Side-chain swaps in a minibinder against a Campylobacter lari BspA protein

A tryptophan lay among the leucines, isoleucines, phenylalanines and acidic residues of a loop-rich site on the target, a BspA family leucine-rich repeat surface protein from Campylobacter lari. The binder was a helical miniprotein of 69 residues. All structures and effects of sequence changes were inferred from computational prediction, not measured.

Target sequence: MIEDEINLKDIDTRFITDMSELFKNSTRSDFKGLKYWDVSNVKSMASMFEGCENFNQDLSSWDVSNVKSMASMFEGCENFNQDLSSWDTSKVDYMHKMFRNCHKLDKSIAQKWKLEQDYLF

Starting binder: MSPEERKKVEELLEAVKNAKTSAELLRAILDAPPSVVKPIAKELANSKSSEEAKERLVAALEKVLAENQ

Predicted structure:
Amino acid sequence: MIEDEINLKDIDTRFITDMSELFKNSTRSDFKGLKYWDVSNVKSMASMFEGCENFNQDLSSWDVSNVKSMASMFEGCENFNQDLSSWDTSKVDYMHKMFRNCHKLDKSIAQKWKLEQDYLF
Amino acid sequence: MSPEERKKVEELLEAVKNAKTSAELLRAILDAPPSVVKPIAKELANSKSSEEAKERLVAALEKVLAENQ
Repeated sequence: MIEDEINLKDIDTRFITDMSELFKNSTRSDFKGLKYWDVSNVKSMASMFEGCENFNQDLSSWDVSNVKSMASMFEGCENFNQDLSSWDTSKVDYMHKMFRNCHKLDKSIAQKWKLEQDYLF
Repeated sequence: MSPEERKKVEELLEAVKNAKTSAELLRAILDAPPSVVKPIAKELANSKSSEEAKERLVAALEKVLAENQ
């Protein structure tokens, strides 16, 4: 049978520096394999999953310590409820609306990152 | 390869050639037709930069098109 999609875990992302809007408004039902991506060289994840209503992958293992923008990264991920508090966000310059409309996400992450809830949510 | 599949591979080749950022390159390959998924995955695994990946993908897609006339 014909393969319908490239398997995400087959994509070597080590040289990728910009993932802005990569899955914005994507209707993919299967994001398995995404957790295996090496994102350590990525500088921007702005709007990466914006509008992905079905997105709920555990990305806590990602090394995001070099990311500068996460603005709107999960905006509209209405089913997203993974705990990302372990992420090193100390170099991030832009995080506004990162979790806007993430209705299932525990808002305590704002306190853990020492940010206002209205900034992130 | 059908004319429809060939057209999609040609469109992918142009999208890869025109990608100016790593995000644009990655977005193009996420839409790859099934017939070229394995060649694409192979070339990405052997690439060390967006520039190298772009060069390798162009060559691989051109080879597919040449071999499937």

At the start, binder helix 2 set S22 and A23 against the backbone of target D18, and L26 and L30 against a hydrophobic patch around target L22. Binder V37 in helix 3 met target I6, while helix 4 touched target F15. Each variant was made from the template, meaning the best design so far, which changed only where stated.

1. K38->R was flagged as probably indistinguishable from the template in binding. Neither lysine nor arginine at this helix 3 position kept a steady contact with the target, and the swap preserved the positive charge.

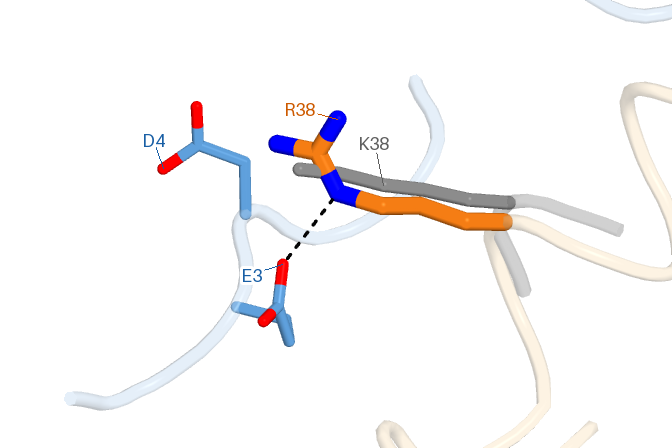
K38->R near target E3 and D4, with the old side chain gray, the new one orange and target residues blue. These views use one predicted model apiece and draw its polar contacts as dashes; the text follows the consensus of the predictions, so the two can differ.

2. S22->R was predicted to be unfavorable for binding. The helix 2 serine had rested against target I16 and hydrogen-bonded to the backbone of D18. The variant could not be placed reliably, suggesting that arginine was too long for such a close approach.

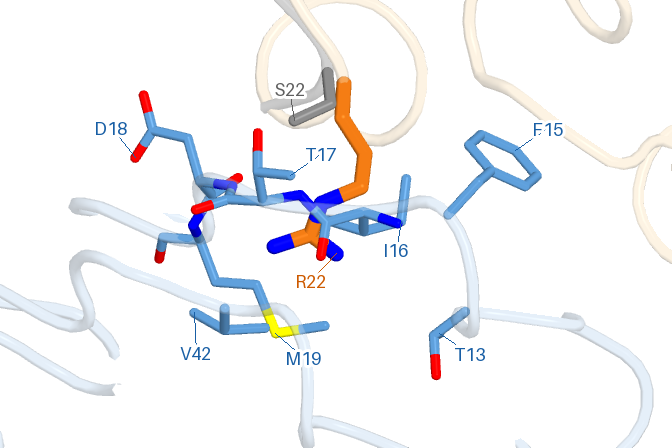
S22->R laid onto the template's pose, near target I16, T17 and D18.

3. Status of L26->W: predicted affinity diminished versus the template. The leucine in helix 2 had nestled among target I11, L22 and W37. Tryptophan left the binding arrangement uncertain, perhaps because its rigid double ring was too bulky for that patch.

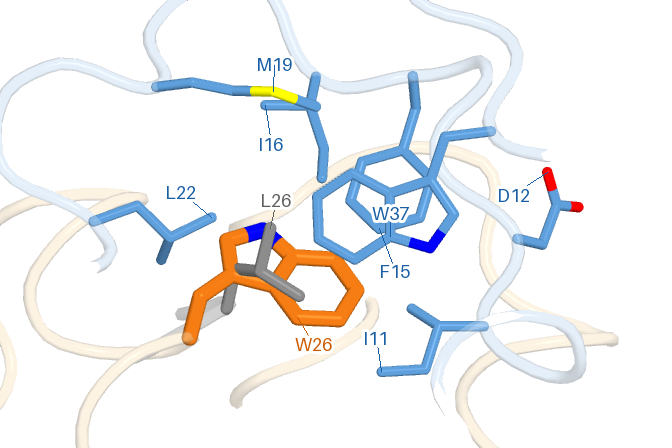
L26->W with target I11, I16, L22 and W37.

4. Introduced into the template, A23->S produced a gain in predicted binding. Serine kept alanine's contact with target D18, including the hydrogen bond between their backbones. It also touched target M19 and hydrogen-bonded to the backbone of S20, so a small polar group appeared to suit this loop. This variant became the template.

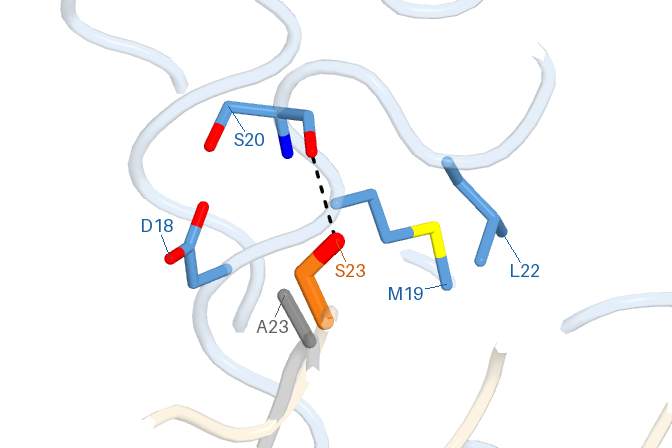
A23->S beside target D18, M19 and S20.

5. L44->I was flagged as probably binding more loosely than the template. In helix 3, leucine had leaned on target F15, whereas isoleucine only grazed target D10, I11 and D12. Binder A53 also lost F15. With size and hydrophobicity nearly unchanged, side-chain shape seemed to matter.

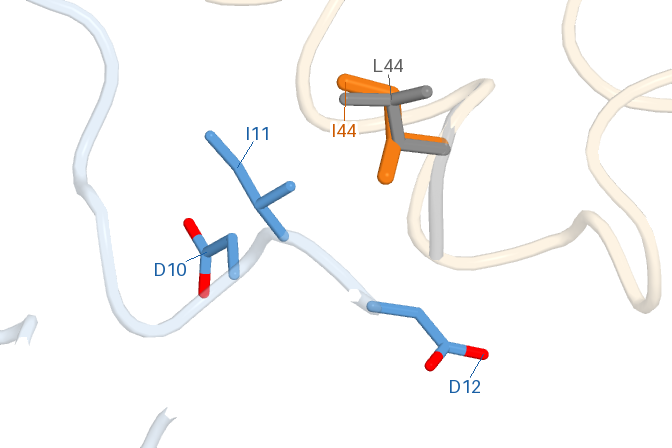
L44->I near target D10, I11 and D12, with the old binder laid onto the new pose.

6. L57->F was computed to be unfavorable for binding. Neither residue at this helix 4 position engaged the target steadily, so the contacts did not explain the loss.

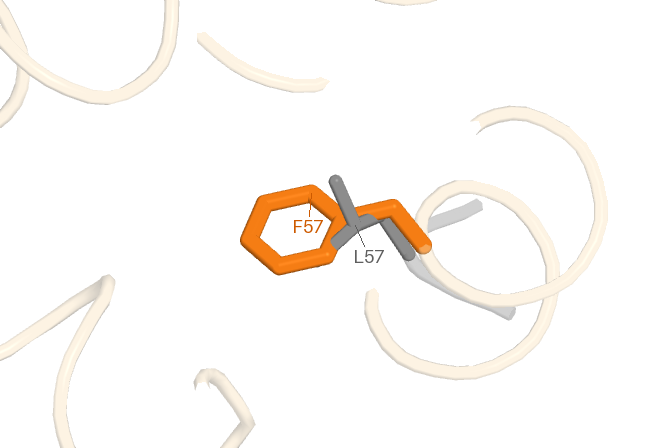
L57->F, with no target residue close enough to be drawn.

7. Status of L44->D: modelled affinity fell below the template's. The swap traded a hydrophobic contact with target F15 for a negative charge near target D12, a likely source of repulsion. Binder R27 gained a hydrogen bond to the backbone of target L22, and binder P34 met target E5, but these did not compensate.

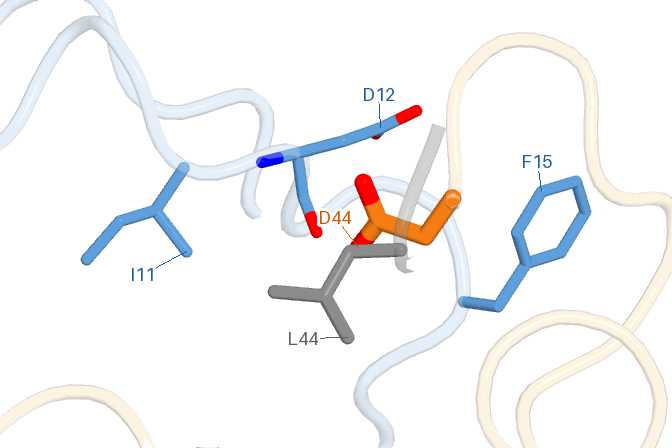
L44->D with target I11, D12 and F15.

8. Placed in the template, S23->L produced a loss in predicted binding. Serine had fitted closely against target D18, M19 and S20, while leucine gave no dependable pose. Since alanine had also been accommodated, bulk was the likelier problem than the missing hydroxyl alone.

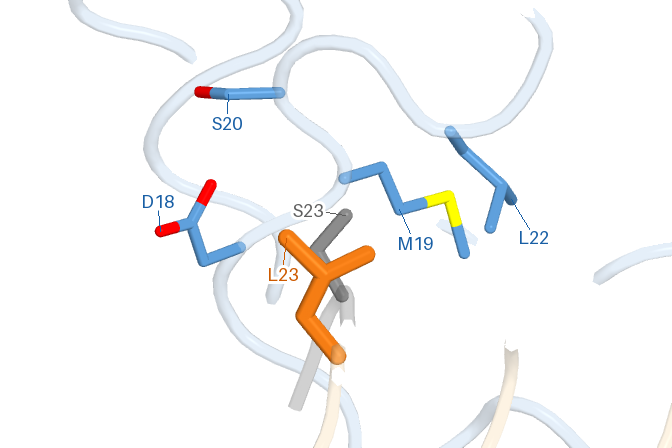
S23->L beside target D18, M19, S20 and L22.

9. L30->V was flagged as probably weakening binding. The helix 2 leucine had covered target L22 and F23. Valine kept F23, reached W37 and made a backbone hydrogen bond to target R28, but gave up L22. Binder L26 also gained target M19, and binder D31 formed a salt bridge with R28. Leucine's fit apparently counted for more than these additions.

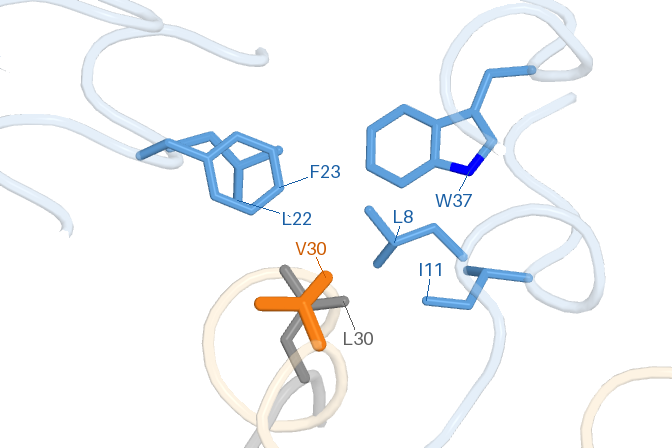
L30->V with target L22, F23 and W37.

10. L44->E was unfavorable for predicted binding. Leucine's contact with target F15 gave way to an uncertain pose. As with aspartate, a carboxylate was presumably a poor match for an aromatic ring with acidic target D12 nearby.

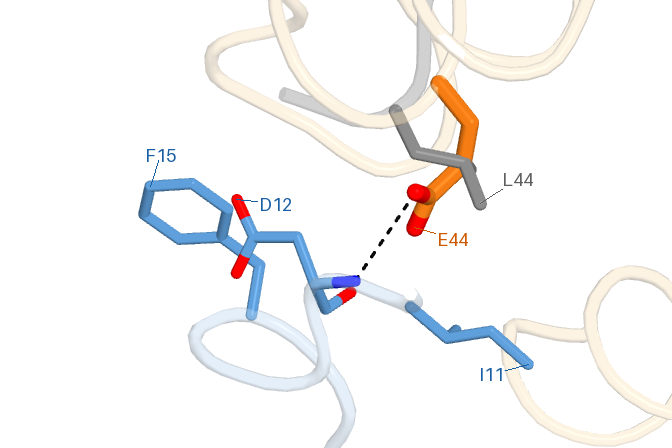
L44->E near target I11, D12 and F15.

11. Status of L30->M: computed affinity diminished versus the template. Methionine was hydrophobic too, yet no trustworthy arrangement replaced leucine's hold on target L22 and F23. Together with the valine result, this pointed to a preference for leucine's shape.

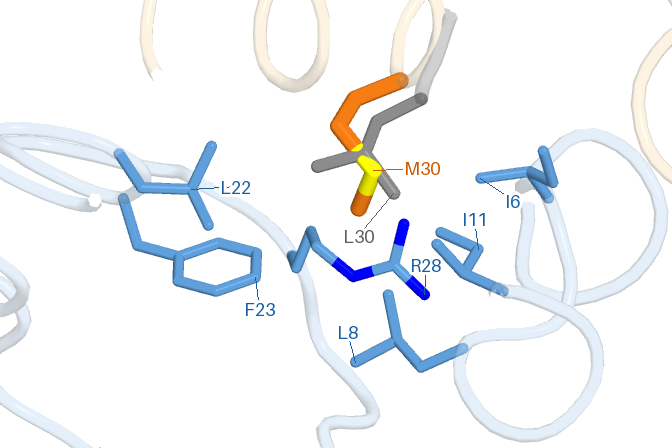
L30->M with target I11, L22, F23 and R28.

12. Introduced into the template, S22->K produced a large loss in predicted binding. Serine had sat against target I16 and the D18 backbone, but the lysine variant could not be positioned with confidence. The parallel with arginine suggested that long, positive side chains fitted poorly, although size and charge were not separated.

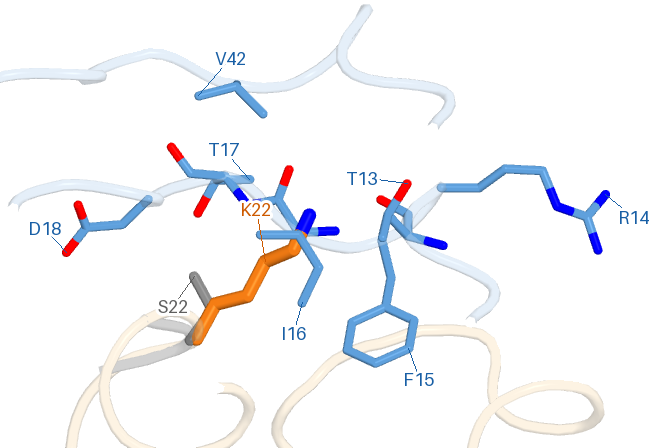
S22->K laid onto the template's pose, near target I16, T17 and D18.

13. S49->V was flagged as probably a looser binder than the template. This loop serine had only brushed target F15. Valine met target I16 and formed a backbone-to-backbone hydrogen bond with D12 as the binder shifted. Binder K48 gained target F15, but binder S22 lost I16 and A53 lost F15, so the shift may have cost more than it supplied.

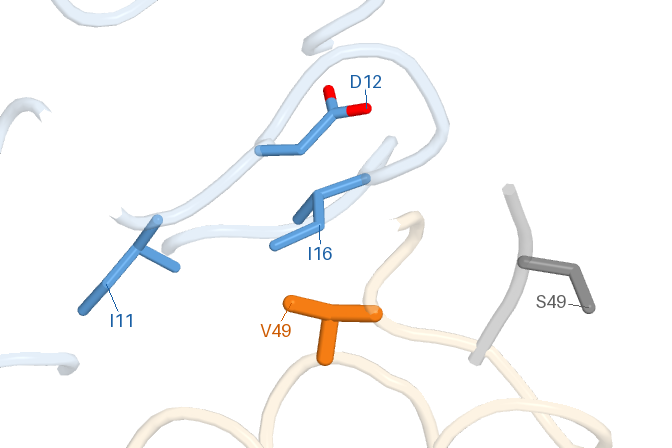
S49->V near target I11, D12 and I16, with the old binder laid onto the new pose.

14. A41->I was predicted to be strongly favorable for binding. The helix 3 alanine had made no lasting contact, whereas isoleucine reached target I6, D10 and I11. The larger hydrophobic side chain probably filled a gap beside the target's isoleucines without displacing other contacts. This variant became the template, with S23 retained.

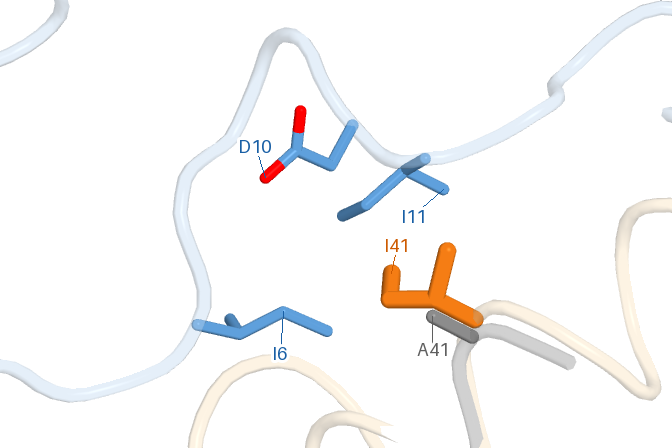
A41->I with target I6, D10 and I11.

15. Status of A32->L: predicted affinity dropped sharply versus the template. Neither residue at this loop position held a steady target contact. Elsewhere, binder R27 gained a hydrogen bond to the backbone of target L22 and binder L30 reached target I11, while binder L44 lost target F15. The effect was presumably indirect, and its size was not clearly explained.

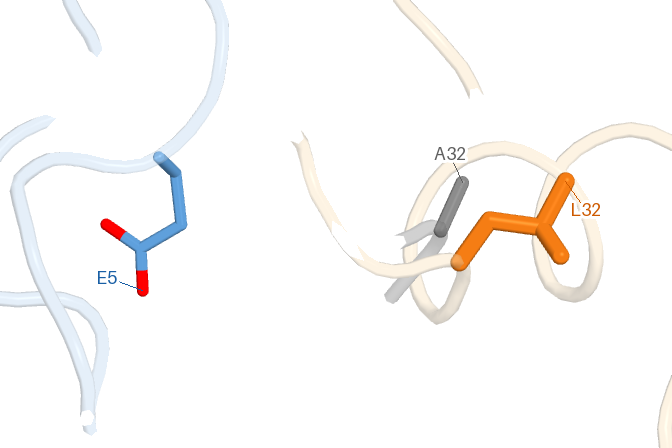
A32->L near target E5.

16. Placed in the template, P34->Y produced a large loss in modelled binding. The loop proline had skimmed target E3, D4 and E5, and tyrosine pressed against these and I6. Binder V37, however, lost target I6, and binder I41 lost target D10. The ring may have crowded out helix 3, or the loop may have needed proline's rigidity.

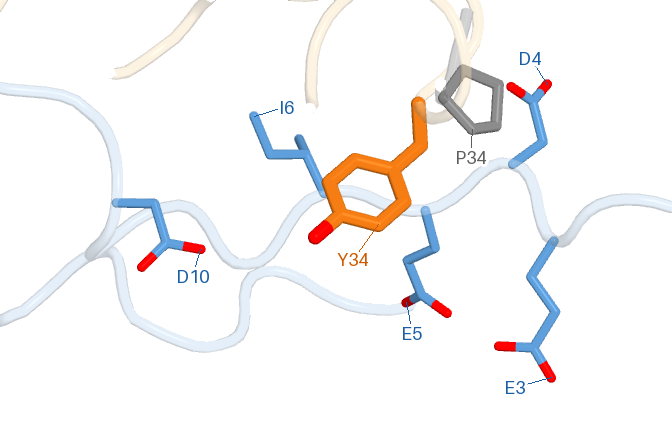
P34->Y with target E3, D4, E5, I6 and D10.

17. I29->D was flagged as probably binding about as well as the template. The helix 2 isoleucine had lightly touched target I6, while aspartate lay against target D12 and hydrogen-bonded to its backbone. The binder adopted a different pose, so the tie did not show that the original interface tolerated an acid here. The swap was not kept.

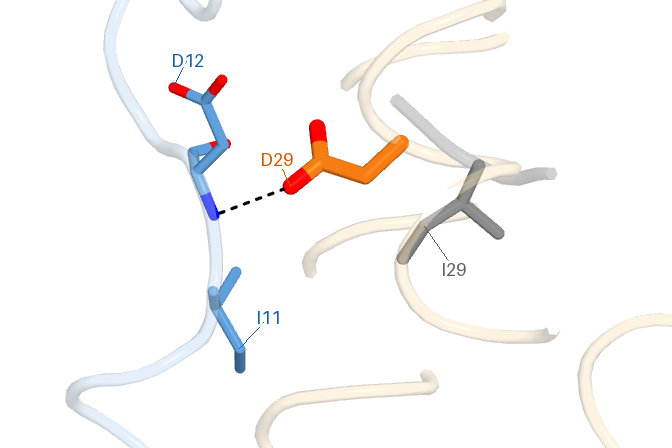
I29->D near target I11 and D12, with the old binder laid onto the new pose.

The best design was variant 14, which carried A23->S and A41->I. Its interface was modelled with confidence, and its predicted binding was far better than that of the starting binder.

Final binder: MSPEERKKVEELLEAVKNAKTSSELLRAILDAPPSVVKPIIKELANSKSSEEAKERLVAALEKVLAENQ

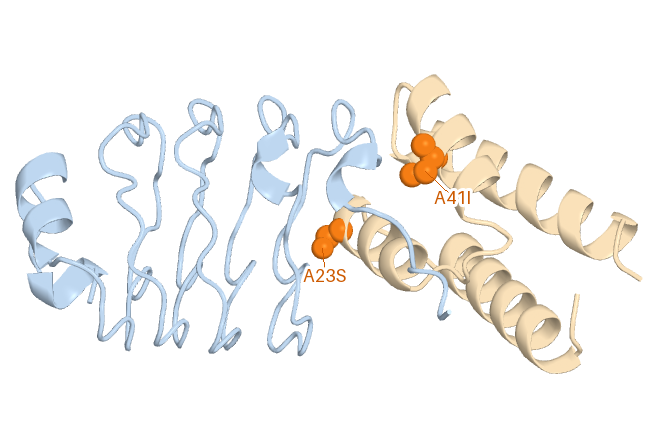
The final complex, with the target pale blue, the binder pale orange and the side chains from A23->S and A41->I as orange spheres.

The predictions favored small residues where the binder approached the target loop from I16 to S20. Serines at binder positions 22 and 23 hydrogen-bonded to its backbone, and the larger replacements all fared worse. Binder R27, which was never varied, continued this backbone recognition at target E21.

The remaining interface favored well-fitted aliphatic side chains: binder L26 and L30 on the patch of target I11, L22, F23 and W37, binder V37 and I41 at target I6, and binder L44 on target F15, supported by binder S47, S50 and A53. The predictions argued against tryptophan at binder position 26, acids at 44, and even conservative replacements for leucine at 30 or 44. They also disfavored the bulkier residues tried at 57 and at loop positions 32, 34 and 49, where the loop swaps gained new contacts at the expense of existing ones.